Researcher: A phenylalanine sits within the Cys-Pro-Phe-Cys motif of our target, a bacterial glutaredoxin, and an antibody Fv is modelled against it.

The target sequence is: MSPLLCYTGEFLVPRIKLYTTKSCPFCIAAKNLLKINNLRFEEIDLTSRAELRLEISTKYNWRTVPLIIIDDKFIGGFDELNRLNNEGRLV

The starting Fv is: VH: QVQLVQSGAEVKKPGASVKVSCKASGYSILDPDTNWMRQAPGQGLEWMGWIDDNTGETTYADKFQGRVTFTLDTSISTAYMELSRLRSDDTAVYYCARRQEDLDLMDFAKWGQGTLVTVSS VL: DVVMTQSPLSLPVTLGQPASISCRSSQSLLKYNIFNFLHWYLQKPGQSPQLLIYLADLRHWGVPDRFSGSGSGTDFTLKISRVEAEDVGVYYCMQSLQLPPTFGQGTKLEIK

How do they meet?

Modeller: The structures and outcomes here are all computed, with nothing measured at the bench. H: and L: mark the antibody's heavy and light chains, each numbered sequentially, and unprefixed residues are the target's. Hydrophobic side chains surround Pro25 and Phe26, heavy-chain aspartates pair with Arg53 and Arg63, and CDR-L1 reaches the helix carrying Phe78, Asp79 and Asn82.

Researcher: What comes of tyrosine in place of H:Asp104, with valine in place of L:Ile34?

Modeller: The calculation strongly disfavors this mutant. Originally, H:Asp104 in CDR-H3 only grazes Thr64, and L:Ile34 in CDR-L1 grazes Phe78. The mutant cannot be placed reliably on the target, and such light contacts don't explain why.

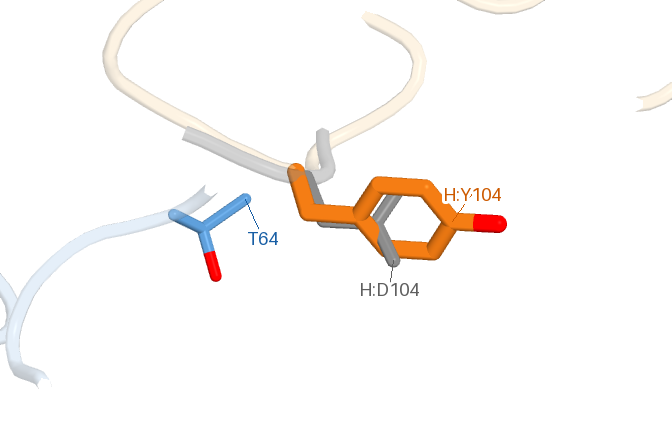
Tyrosine in place of H:Asp104 near Thr64, with the old side chain gray, the new one orange and the target blue. Here and below, any dashes link polar atoms that lie close in one sampled model; only those that persist from model to model count as bonds in the text.

Researcher: And tyrosine in place of H:Ile29?

Modeller: It is less likely to bind, by the model. The CDR-H1 isoleucine rests against Ala50 and Arg53. The larger ring may fit poorly in this setting, but there is no dependable structure to judge from.

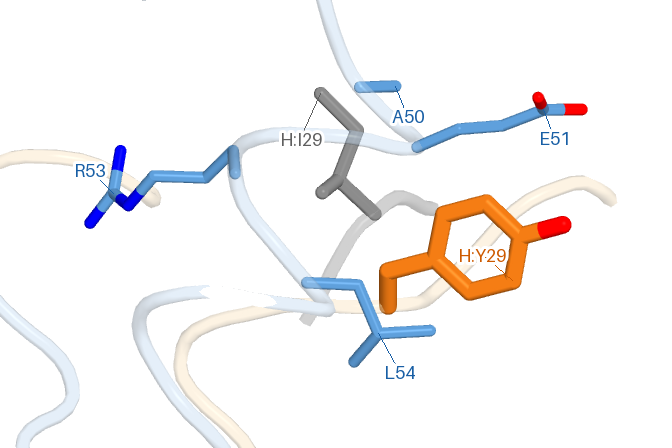
Tyrosine in place of H:Ile29, with Ala50, Arg53 and Leu54.

Researcher: What about glutamate in place of H:Asp52?

Modeller: That is heavily disfavored. The CDR-H2 aspartate forms a salt bridge with Arg63, while the mutant's docking is uncertain. The charge is the same, so the extra methylene is the likely problem.

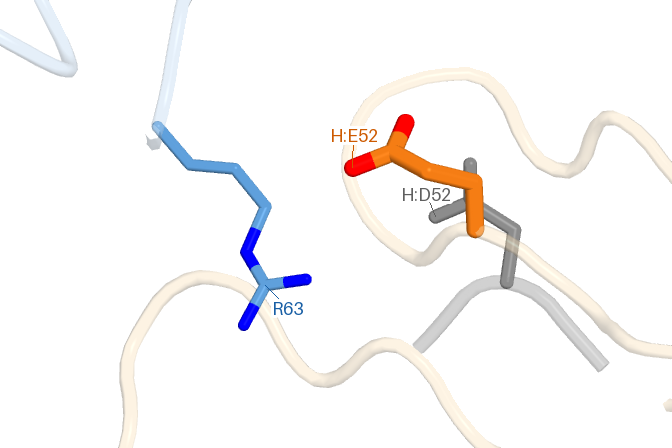
Glutamate in place of H:Asp52, beside Arg63.

Researcher: How does tyrosine in place of L:Phe35 fare?

Modeller: The model makes binding far less likely. This CDR-L1 phenylalanine lies against Pro25, Phe26 and Ala29, and with tyrosine no clear arrangement emerges. That nonpolar patch may offer a hydroxyl neither room nor a partner.

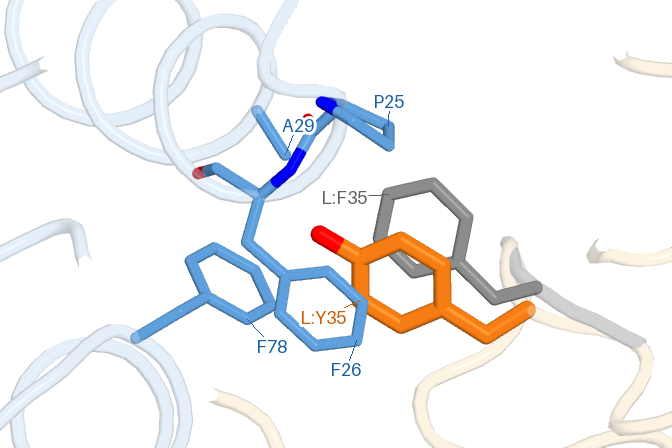
Tyrosine in place of L:Phe35, laid onto the earlier pose near Pro25, Phe26 and Ala29.

Researcher: And tyrosine in place of L:Phe37?

Modeller: The calculation strongly favors it, and it becomes the working design. Both rings contact Phe26 from CDR-L1, while elsewhere H:Asp102 loses its hydrogen bond and packing with Thr21. Tyrosine preserves the aromatic pairing, but the contacts don't account for the gain.

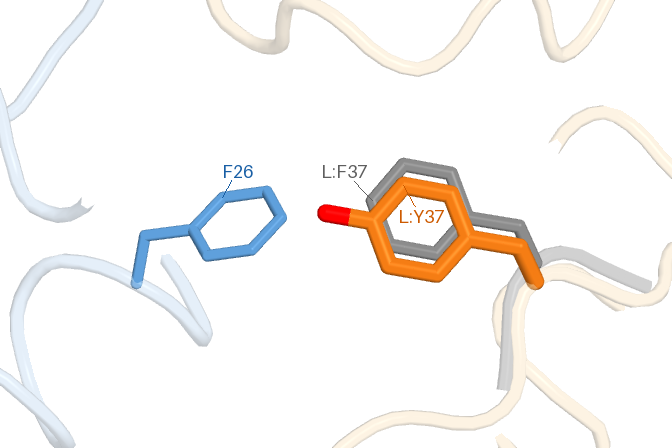
Tyrosine in place of L:Phe37, beside Phe26.

Researcher: What does leucine in place of L:Ile34 do?

Modeller: It is strongly disfavored relative to the working design. Leucine settles against Phe78, which isoleucine only brushes. The loss is unexplained, but it shows that closer packing need not improve a design.

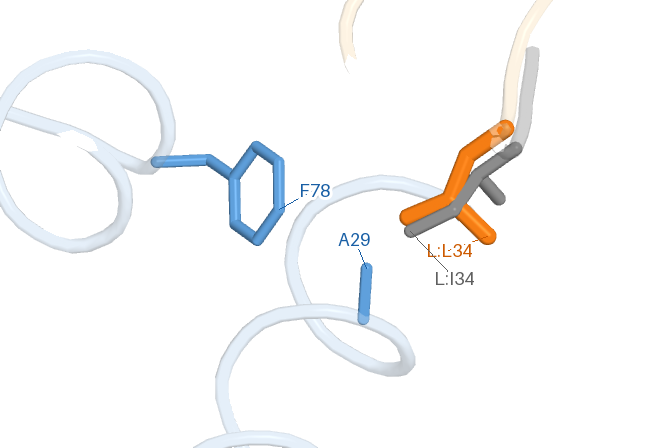
Leucine in place of L:Ile34, with Ala29 and Phe78.

Researcher: Take methionine in place of L:Tyr32, with asparagine in place of L:Tyr54.

Modeller: By the model, binding becomes less likely. In CDR-L1, methionine keeps tyrosine's contacts with Phe78, Asp79 and Asn82 but lacks its hydrogen bond to Asp79. The framework asparagine gives up a faint touch on Pro25. Either loss could matter, even though L:Lys31 gains a salt bridge to Asp79, L:Ile34 meets Phe78 and H:Asp102 bonds to Thr21 again.

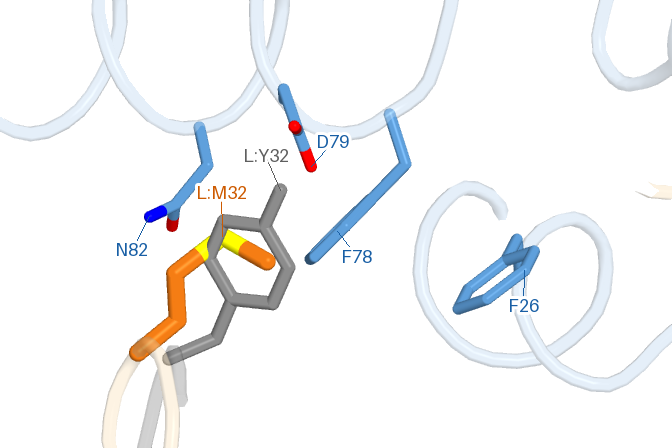
Methionine in place of L:Tyr32, with Phe78, Asp79 and Asn82.

Researcher: What of histidine in place of H:Leu103, plus lysine in place of L:Tyr32?

Modeller: The calculation sharply disfavors the pair. The CDR-H3 leucine covers Pro25 and the tyrosine lies along the Phe78 helix, but the mutant has no trustworthy placement. Both mutations bring more polar groups to packing sites, and their effects can't be separated.

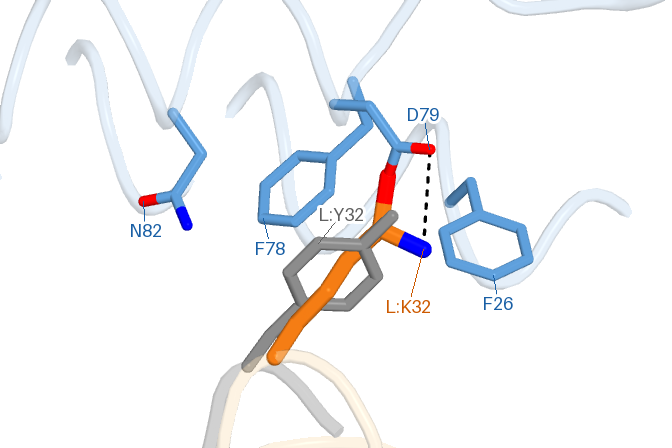
Lysine in place of L:Tyr32, with Phe78, Asp79 and Asn82.

Researcher: And lysine in place of L:Tyr37?

Modeller: This mutant is predicted to be much less likely to bind. Tyrosine presses against Phe26, whereas lysine leaves the complex unresolved. A flexible, charged chain is probably a poor substitute for that flat ring.

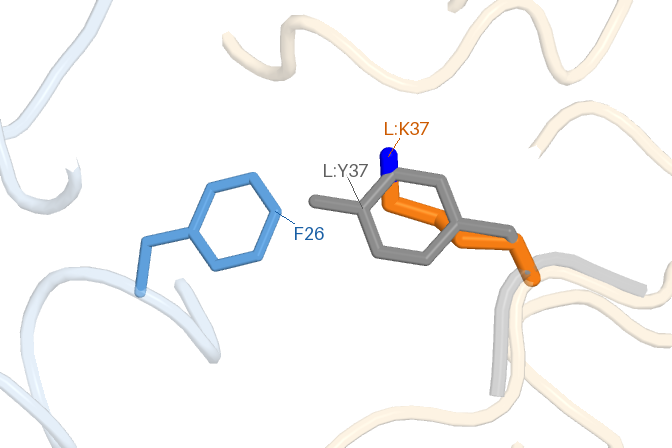
Lysine in place of L:Tyr37, beside Phe26.

Researcher: How about isoleucine in place of H:Leu30, with methionine in place of H:Leu103?

Modeller: The calculation is essentially indifferent, so the working design stays. In CDR-H1, isoleucine keeps Arg53 and trades Ser57 for Arg63. Methionine retains Pro25 and adds Cys24, and H:Asp102 regains Thr21. Both sites seem to accept another hydrophobic residue, unless opposing effects cancel.

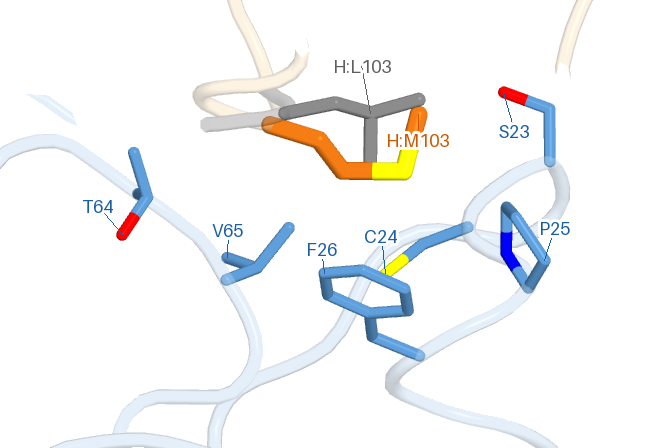
Methionine in place of H:Leu103, with Cys24, Pro25 and Phe26.

Researcher: And glycine in place of H:Asn54, with aspartate in place of H:Leu103?

Modeller: That combination is disfavored. Glycine in CDR-H2 loses most of asparagine's contact with Arg63, and the H:Asp33 salt bridge to that arginine disappears. The new aspartate leaves Pro25 and just skims Thr64, perhaps because a charge suits the proline ring poorly. H:Asp102 recovers Thr21 and L:Tyr32 reaches Phe26, evidently without compensating. Either mutation could be responsible.

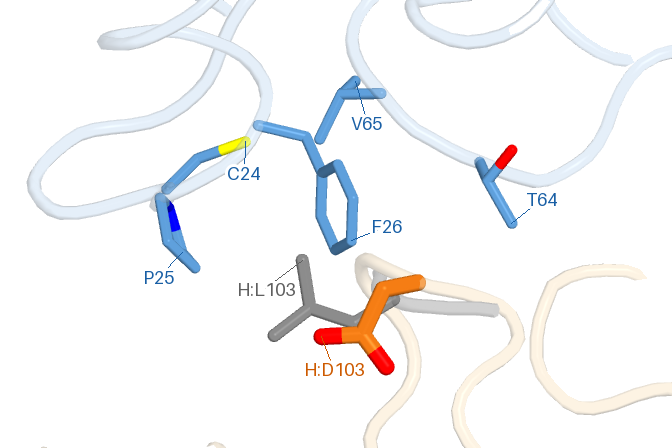
Aspartate in place of H:Leu103, with Pro25, Phe26 and Thr64.

Researcher: What happens with tryptophan in place of L:Tyr37?

Modeller: Binding is far less likely, by the model. Tyrosine's contact with Phe26 gives way to an uncertain complex. The double ring may be too bulky, so being aromatic seems insufficient here.

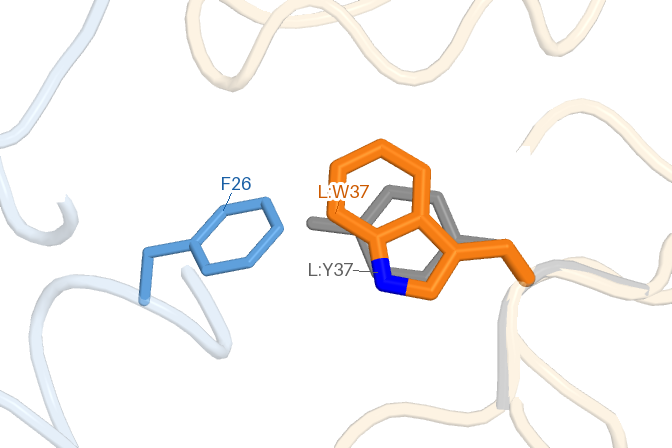
Tryptophan in place of L:Tyr37, laid onto the earlier pose beside Phe26.

Researcher: Consider histidine in place of L:Tyr32, with valine in place of L:Ile34.

Modeller: The calculation disfavors them. Histidine keeps tyrosine's packing and its bond to Asp79, adding a hydrogen bond to Asn82, while valine loses the slight touch on Phe78. L:Lys31 pairs with Asp79, and L:Phe35 reaches Phe78. These mostly added contacts leave the decline unexplained.

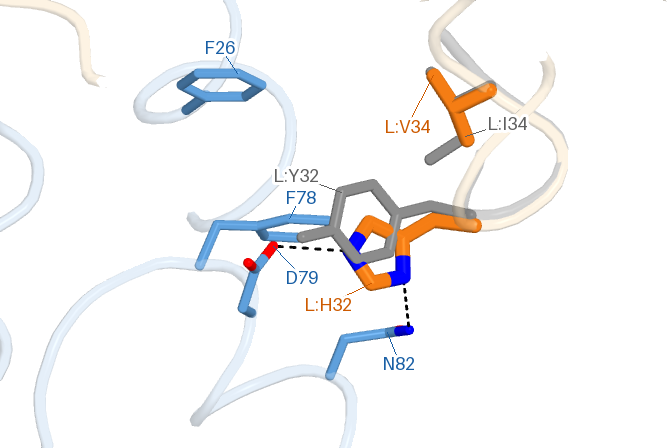
Histidine in place of L:Tyr32 and valine in place of L:Ile34, with Phe78, Asp79 and Asn82.

Researcher: And alanine in place of H:Pro32, with phenylalanine in place of L:Tyr32?

Modeller: The model finds this mutant less likely to bind. Phenylalanine preserves the packing but cannot hydrogen-bond to Asp79, which pairs with L:Lys31. Alanine, like proline, hardly reaches Arg63, yet H:Asp31 and H:Asn54 lose contacts with that arginine, and H:Ile29 leaves Leu54. The missing hydroxyl or a looser CDR-H1 could be the cause.

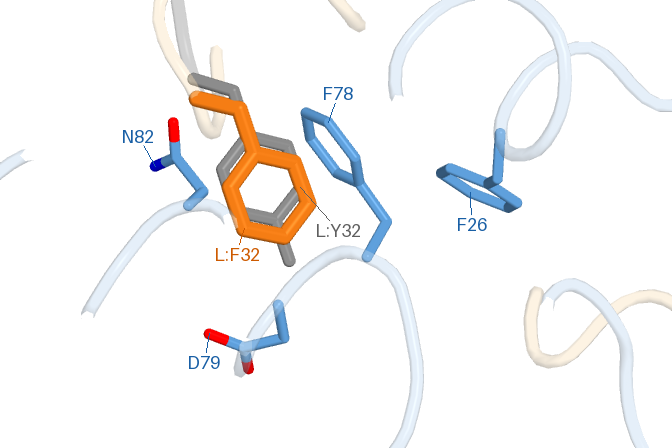
Phenylalanine in place of L:Tyr32, with Phe78, Asp79 and Asn82.

Researcher: What about methionine in place of L:Phe35?

Modeller: It is strongly disfavored. Phenylalanine spans Pro25, Phe26 and Ala29, while methionine yields no reliable complex. Since tyrosine also fares badly, this patch seems to prefer a rigid, wholly nonpolar ring.

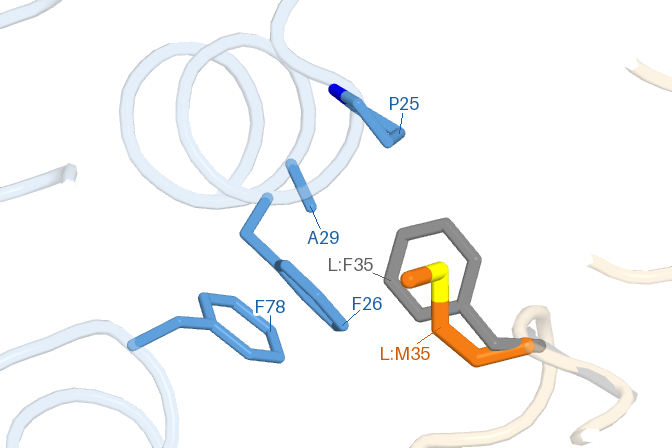
Methionine in place of L:Phe35, laid onto the earlier pose near Pro25, Phe26 and Ala29.

Researcher: And tyrosine in place of H:Ile29, with lysine in place of H:Glu57?

Modeller: This pair is favored by the calculation and joins the working design. Isoleucine here contacts only Leu54, whereas the broader tyrosine covers Ala50 too, and H:Leu103 gains Phe26. Neither glutamate nor lysine at the CDR-H2 position holds a steady target contact. The same tyrosine is disfavored alone in the starting design, so the gain may depend on the lysine, on L:Tyr37 or on both.

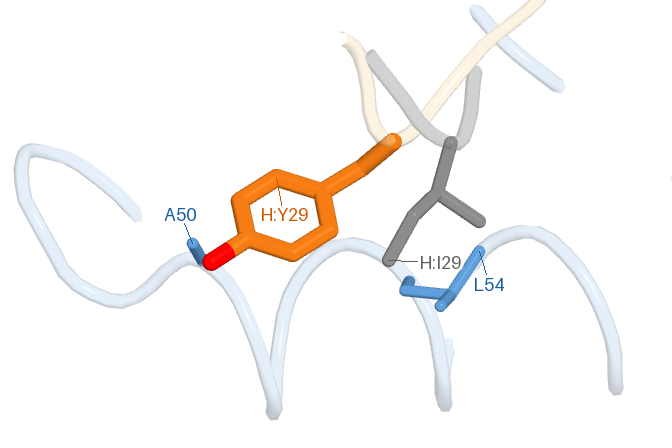
Tyrosine in place of H:Ile29, with Ala50 and Leu54.

Researcher: Which design comes out best overall?

Modeller: The one carrying L:Tyr37, H:Tyr29 and H:Lys57. Its interface is confidently modelled, and the calculation favors it far above the start.

Its sequence is: VH: QVQLVQSGAEVKKPGASVKVSCKASGYSYLDPDTNWMRQAPGQGLEWMGWIDDNTGKTTYADKFQGRVTFTLDTSISTAYMELSRLRSDDTAVYYCARRQEDLDLMDFAKWGQGTLVTVSS VL: DVVMTQSPLSLPVTLGQPASISCRSSQSLLKYNIFNYLHWYLQKPGQSPQLLIYLADLRHWGVPDRFSGSGSGTDFTLKISRVEAEDVGVYYCMQSLQLPPTFGQGTKLEIK

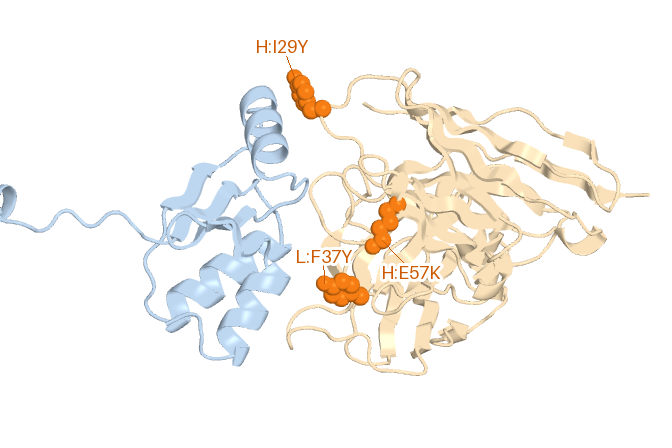
The whole final complex, with the target pale blue, the binder pale orange and the side chains that differ from the start as orange spheres.

Researcher: So what does this target want from a binder?

Modeller: The predictions favor a closely fitted, largely nonpolar cover over Pro25 and Phe26: L:Phe35 and L:Tyr37, supported by H:Leu103, H:Leu105, L:Leu55 and L:Leu58. Methionine may also serve at H:103. On one flank they favor L:Tyr32, with its ring on the Phe78 helix and a hydrogen bond to Asp79, although its replacements all come with a second mutation. On the other, H:Asp102 pairs with Arg53 and bonds to the Val65 backbone, H:Leu30 and H:Asn54 meet Arg63, and H:Tyr29 covers Ala50 and Leu54 in this background.

They weigh against lysine or tryptophan at L:37, tyrosine or methionine at L:35, and probably polar residues at H:103. Even glutamate at H:52 and leucine at L:34 are strongly disfavored, which suggests that side-chain shape matters here as well as chemical class.